Student: How does a small helical binder grip a site that mixes exposed hydrophobic side chains, a glycine-rich strand and several charges? The target is a DUF2141 domain-containing protein from Novosphingobium sp. PC22D.

Target sequence: MNKYLAAPAAAIVALGLATSAPAAAQYRQEIRNDMSKCTRGSSSAVMVTVDGIKNSIGPVRVQAYNATSGEWLKKGKWLKRIEVPAKAGTMTFCLPVPGPGNYAIAVRHDANDNGDTDITIDGGGMSNNPSITIFNLGKPSYTKTAFPVGDGVKSIRIQMKYM

Starting binder: QFTEEEREIIEEMARASFFHHLRGADGEDEEAAREELREYFREILSENSEKLSEDLKEFLQKYFVNSKVQ

Folding the sequences together gives this model.
Amino acid sequence: MNKYLAAPAAAIVALGLATSAPAAAQYRQEIRNDMSKCTRGSSSAVMVTVDGIKNSIGPVRVQAYNATSGEWLKKGKWLKRIEVPAKAGTMTFCLPVPGPGNYAIAVRHDANDNGDTDITIDGGGMSNNPSITIFNLGKPSYTKTAFPVGDGVKSIRIQMKYM
Amino acid sequence: QFTEEEREIIEEMARASFFHHLRGADGEDEEAAREELREYFREILSENSEKLSEDLKEFLQKYFVNSKVQ
Repeated sequence: MNKYLAAPAAAIVALGLATSAPAAAQYRQEIRNDMSKCTRGSSSAVMVTVDGIKNSIGPVRVQAYNATSGEWLKKGKWLKRIEVPAKAGTMTFCLPVPGPGNYAIAVRHDANDNGDTDITIDGGGMSNNPSITIFNLGKPSYTKTAFPVGDGVKSIRIQMKYM
Repeated sequence: QFTEEEREIIEEMARASFFHHLRGADGEDEEAAREELREYFREILSENSEKLSEDLKEFLQKYFVNSKVQ
């Protein structure tokens, strides 16, 4: 019996707000290098030392993968990614991983200036420092880059290579 | 067997391919990056044509320049 409820005109609130997480901002944030995850007593992680970084232009990216043919170097298949400004010389990174297993690391120095894509200035490296040979034609298989990680911190060293 | 000059050219092309595969793991612009790499390889093969046997040029063009894909 609610006949005298003056139903006010339905106020249609245009909720123009989705609190959309700003996807663009997410894509442009530095992915931080948290070295506190690679100390004595840490769970499974890889401490990566990268030598031979040519200059401090642009970012260095370090990505960890499961060492399998379906995941190694596949777009979007990395487990962990660090992206920080390059510092010439040597840099150290900490990549926590899900647990004991076999992993592989890829490193890239994107030394582009102002968005020019010049393949002759970028740097790169891979775990185990596989040779770039006439037999692998620039694509070492995951079996050459794979290394085991146990219950703690595994330390590896990667040499950055340039053209 | 390859001559020293041939080996140097193959190794340069292999290095460029190596860095391209690292870009592809990250890139949204895969097609543009791939075409840039093909142009780079065309230049290398053109500039070094006299240093390469005909069979090796055909192989390098097929492997590095001719797009396969996807």

Tutor: It has to cover the greasy patches without stranding polar groups. All structures and binding effects here are computed predictions, not experimental findings.

Student: Take the binder mutations F18M and S49A. Phe18 lies against the target's Gly124, Gly125, Met126, Ile132, Gly138 and Pro140; Ser49 has no lasting contact.

Tutor: The pair is predicted to be neutral and is not kept. Met18 still covers Gly124, Met126 and Ile132, so a ring seems dispensable.

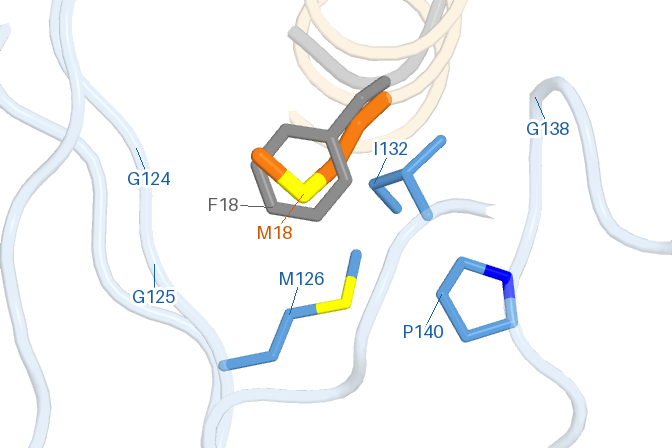
F18M near target Gly124, Met126 and Ile132, with the old side chain gray, the new one orange and target residues blue. Here and below, any dashes link polar atoms that lie close in one sampled model; the text follows the consensus of the predictions, so the two can differ.

Student: What about I10L and E11L? In the first helix, Ile10 rests on target Ile134, which Glu11 only grazes.

Tutor: Binding is predicted to be about unchanged, so the starting design stays. Both leucines meet Ile134, and Leu11 adds target Thr133, to no evident advantage.

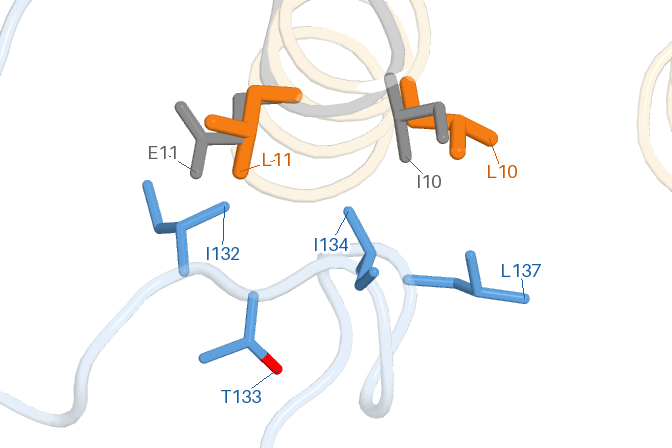
I10L and E11L near target Thr133 and Ile134.

Student: And S17D with F19W? Ser17 brushes target Leu137 and Gly138; Phe19 covers Gly123, Gly124 and Lys161 through Met163.

Tutor: This variant is predicted to diminish binding, and no reliable complex emerges. A charge beside Leu137 or an oversized ring could be responsible.

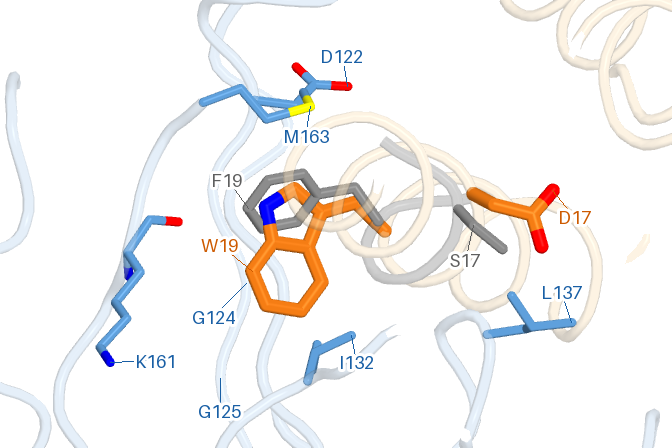
S17D and F19W near target Gly124, Leu137 and Met163.

Student: Next, R15L and D26S. Arg15 leans on target Ile132 and Met163, while Asp26 skims Arg61, Gln63, Arg81 and Arg108.

Tutor: These are predicted to boost binding, giving the best design so far. Leu15 keeps both partners, plausibly suiting them better than a charged residue, while Ser26 has no stable contact. Either mutation could supply the gain.

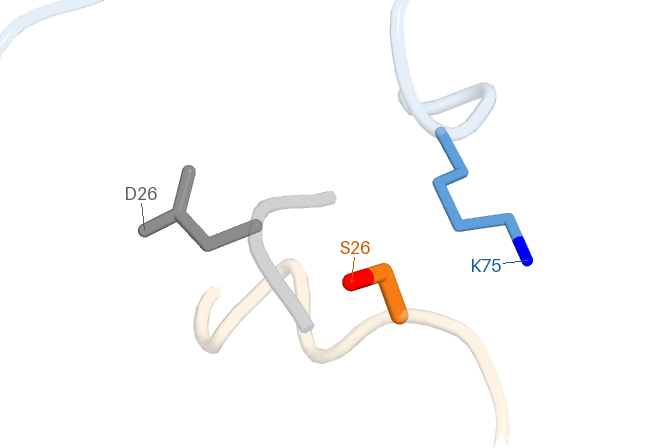
D26S near target Lys75, with the old binder overlaid on the new pose.

Student: Then L15N with G24Y? Leu15 sits on that same hydrophobic pair, and Gly24 has no regular partner.

Tutor: They are predicted to be neutral and are left behind. Asn15 hardly reaches the pair, while Tyr24 meets target Lys75. The effects may cancel, or leucine may not be essential.

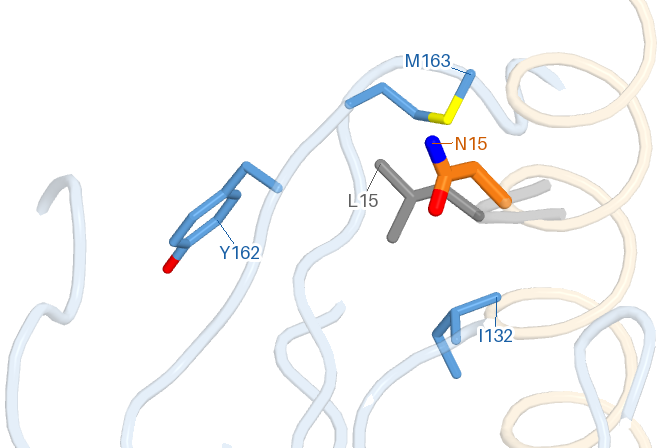
L15N near target Ile132 and Met163.

Student: Suppose L15A comes with H21F, where His21 lies against target Lys139.

Tutor: That is predicted to be strongly deleterious. Ala15 largely loses Ile132 and Met163, and Phe21 touches Gly138 and Lys139. Asn15 lost similar packing without harm, which casts suspicion on Phe21, though neither mutation is isolated.

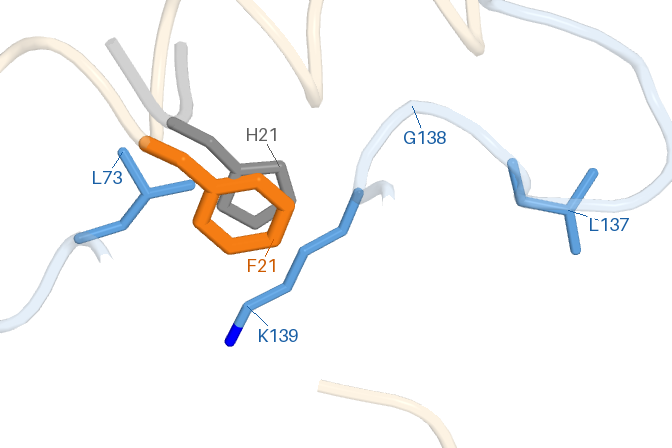
H21F near target Gly138 and Lys139.

Student: How about E12I and L60K? Glu12 touches target Met163, and Leu60, in the third helix, just reaches Ile134.

Tutor: They are predicted to diminish binding sharply, leaving no trustworthy pose. Lysine might disrupt hydrophobic packing, but Ile12 could also be at fault.

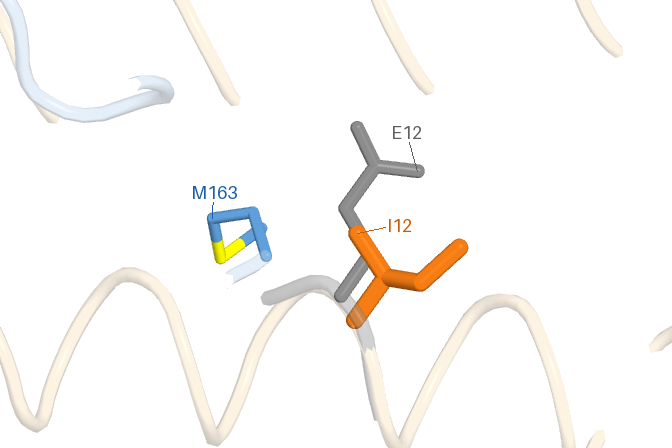
E12I near target Met163.

Student: F18M returns, with Y40F. Phe18 spans the target's glycines, Met126 and Ile132; Tyr40, in the second helix, touches Thr120.

Tutor: The combination is predicted to be beneficial and becomes the best design so far. Met18 keeps most partners, Phe40 adds target Met163, and binder His21 hydrogen-bonds to the Leu137 backbone. F18M appeared neutral earlier, so dropping the hydroxyl beside a greasy methionine may be what helps, although the background differs.

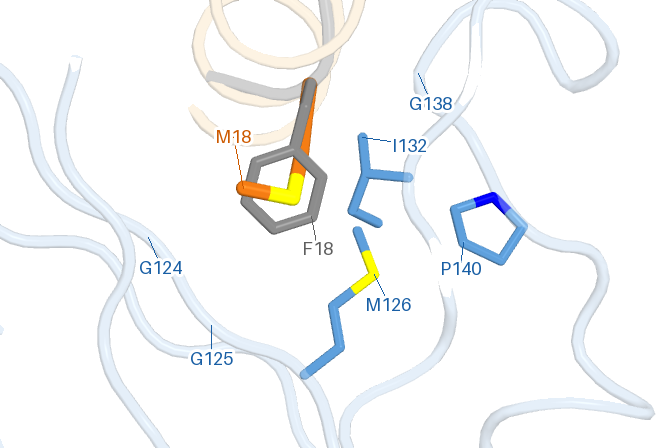
F18M near target Gly124, Met126, Ile132 and Gly138.

Student: What of F2N with L60K? Phe2 now contacts target Phe135, and Leu60 contacts Ile134.

Tutor: This is predicted to diminish binding greatly. Neither new residue holds on to the target, probably because polar groups make poor covers for this patch. Both variants containing Lys60 fare badly.

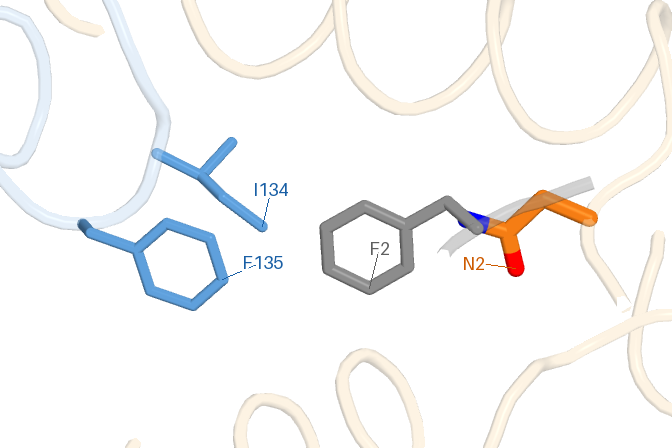
F2N near target Ile134 and Phe135.

Student: Consider S17A and E28D. Ser17 hydrogen-bonds to the backbone of target Leu137. Glu28, in a loop, forms salt bridges with Arg61 and Arg108, near Asp110.

Tutor: The pair is predicted to be deleterious. Ala17 cannot make that hydrogen bond, and Asp28 retains only the Arg108 bridge, perhaps for lack of reach.

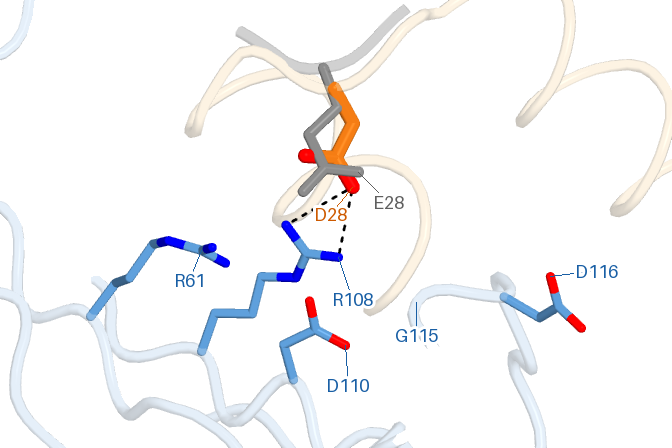
E28D near target Arg61, Arg108 and Asp110.

Student: And L15M with F19W? Leu15 touches target Ile132 and Lys161; Phe19 sits among Ile119, Asp122, the glycines and Lys161 through Met163.

Tutor: These are predicted to diminish binding. Met15 keeps its partners, but Trp19 retains only Ile119 and Asp122, hydrogen-bonding to the latter. The indole seems too large for phenylalanine's seat, consistent with the earlier Trp19 variant.

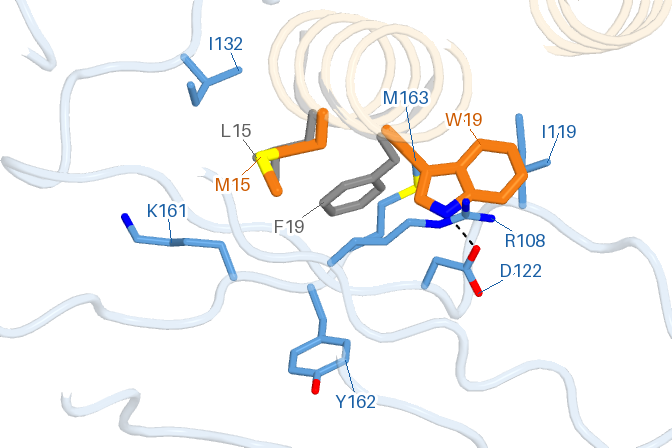
L15M and F19W near target Ile119, Asp122 and Ile132.

Student: Now I10A with S17A. Ile10 rests on target Ile134, and Ser17 has its bond to Leu137.

Tutor: Together they are predicted to boost binding, making this the best design so far. Ala10 still touches Ile134, and binder Phe2 now joins it, perhaps using the freed space. Ala17 only skims Leu137 and Gly138, so the serine's bond appears expendable; alanine also favors helices.

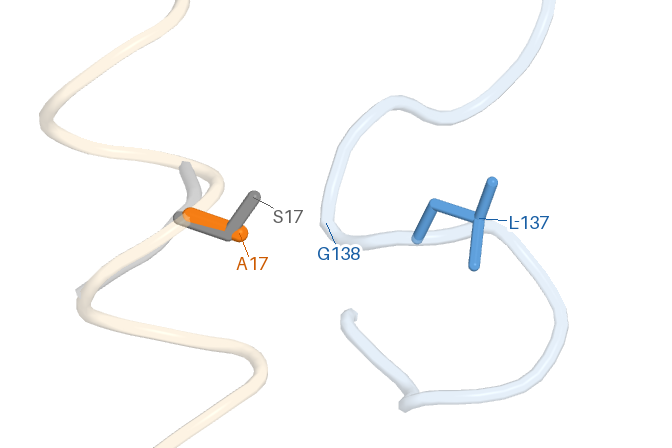
S17A near target Leu137 and Gly138.

Student: What about S46A and V65I? Neither binder residue has a persistent target contact.

Tutor: They are predicted to be neutral and are not adopted. Both replacements also stay off the interface.

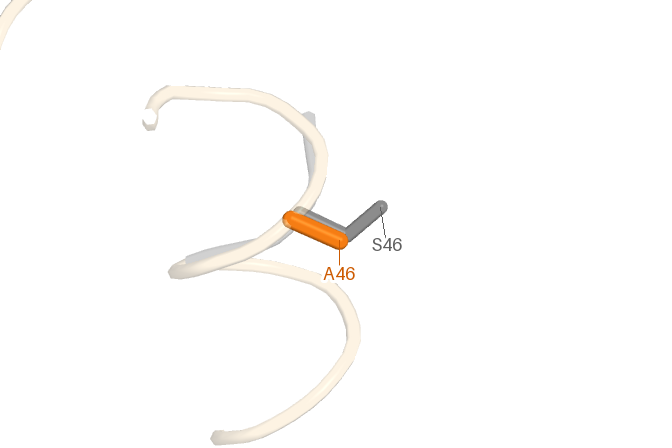
S46A, with no target residue near enough to draw.

Student: Then E28D with A33I? Glu28 pairs with target Arg108, close to Asp110; Ala33, in the second helix, has no steady partner.

Tutor: This variant is predicted to be severely deleterious. Asp28 keeps the bridge and Ile33 stays clear of the target, so the contacts offer no explanation. Still, both Asp28 variants lose ground.

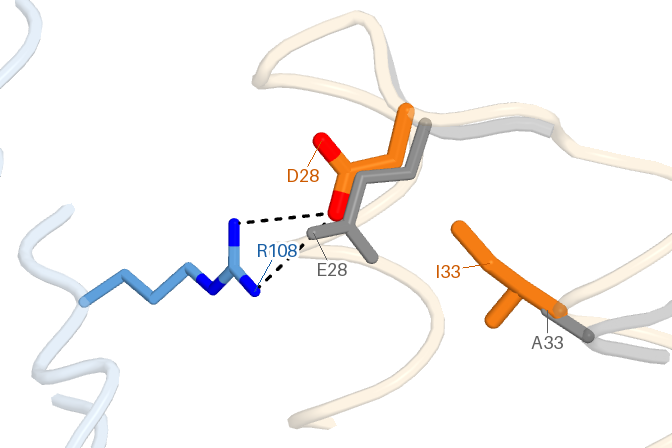
E28D and A33I near target Arg108.

Student: How do A10K and E12R fare? Ala10 meets target Ile134, and Glu12 meets Met163.

Tutor: They are predicted to diminish binding substantially. Each barely reaches its partner, and binder Phe2 loses Ile134 and Phe135. Long, positively charged side chains probably suit these hydrophobic spots poorly.

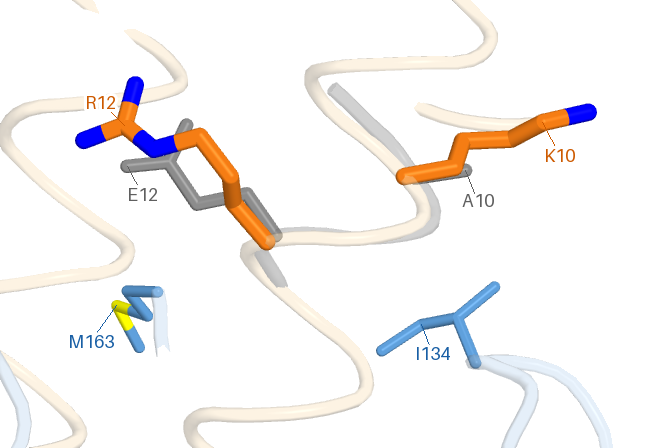
A10K and E12R near target Ile134 and Met163.

Student: What if A10I and F40Y restore two original residues? Ala10 touches target Ile134; Phe40 touches Thr120 and Met163.

Tutor: The reversal is predicted to be strongly deleterious. Those contacts survive and Tyr40 adds Ile119, but binder Arg23 loses its hydrogen bond to the Thr117 backbone. This suggests that Ala10, Phe40 or both matter, and that extra contact need not help.

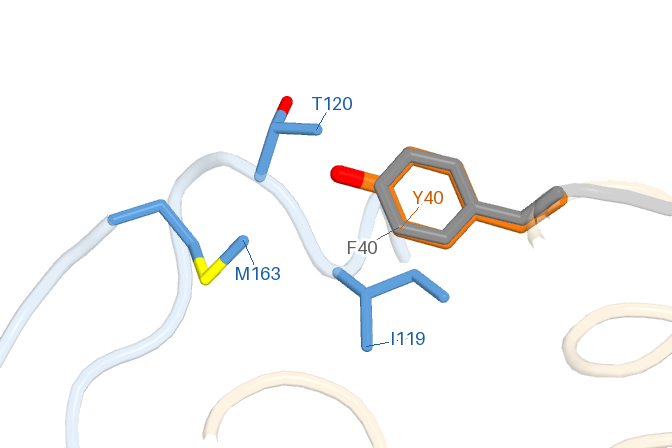
F40Y near target Ile119, Thr120 and Met163.

Student: And E12Q with H20Y? Glu12 lies on target Met163, while His20 grazes Ile119.

Tutor: These are predicted to diminish binding. Gln12 keeps Met163, Tyr20 finds no lasting partner, and Arg23 again loses its bond to Thr117. Either the missing charge or the larger ring might be to blame.

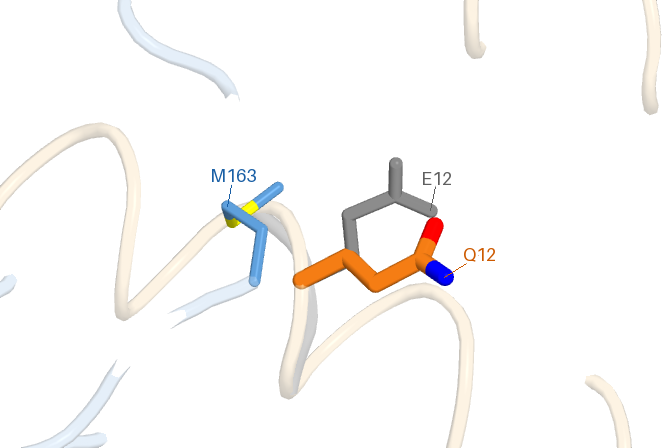
E12Q near target Met163.

Student: What about A14L and H20W? Ala14 nestles against target Ile132, Thr133 and Ile134, and His20 remains at the edge of Ile119.

Tutor: The pair is predicted to be highly deleterious. Leu14 adds Leu137, and Trp20 scarcely touches Ile119. Meanwhile binder Phe2 loses Phe135, Ala10 loses Ile134 and His21 loses its backbone bond, as though the extra bulk props the helix away.

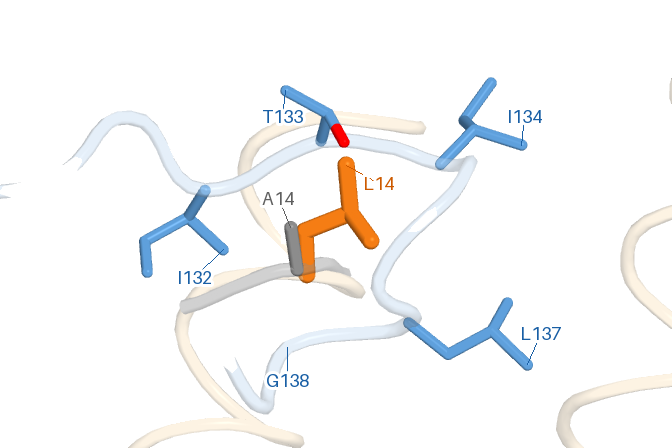
A14L near target Ile132, Thr133, Ile134 and Leu137.

Student: Which design is best overall?

Tutor: The one carrying I10A, R15L, S17A, F18M, D26S and Y40F. It is predicted to bind far better than the start, with a confidently modelled interface.

Final binder: QFTEEEREIAEEMALAAMFHHLRGASGEDEEAAREELREFFREILSENSEKLSEDLKEFLQKYFVNSKVQ

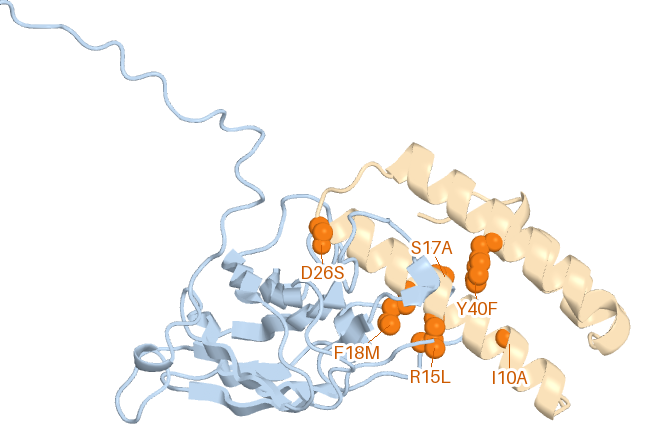
The final complex, with the target pale blue, the binder pale orange and side chains that differ from the start as orange spheres.

Student: So what does this target want from a binder?

Tutor: The predictions favor a close-fitting, largely hydrophobic first helix. Small alanines at binder positions 10 and 14 face the target's Ile132 to Ile134 stretch, with Leu15 beside Ile132. Met18 and Phe19 cover the glycine-rich strand, Phe40 meets Thr120 and Met163, and Phe2, Phe59, Leu60 and Phe64 gather around Ile134.

Polar residues secure the edges: binder His21 bonds to the target's Leu137 backbone, Arg23 to the Thr117 and Asp118 backbone and to Asp122, Ser26 to Arg61, and Glu28 to Arg108.

The predictions argue against tryptophan at 19, lysine at 10 or 60, aspartate at 28, added bulk at 14, 20 or 21, and replacing Glu12. Since the mutations come in pairs, those warnings are firmest where the same mutation recurs.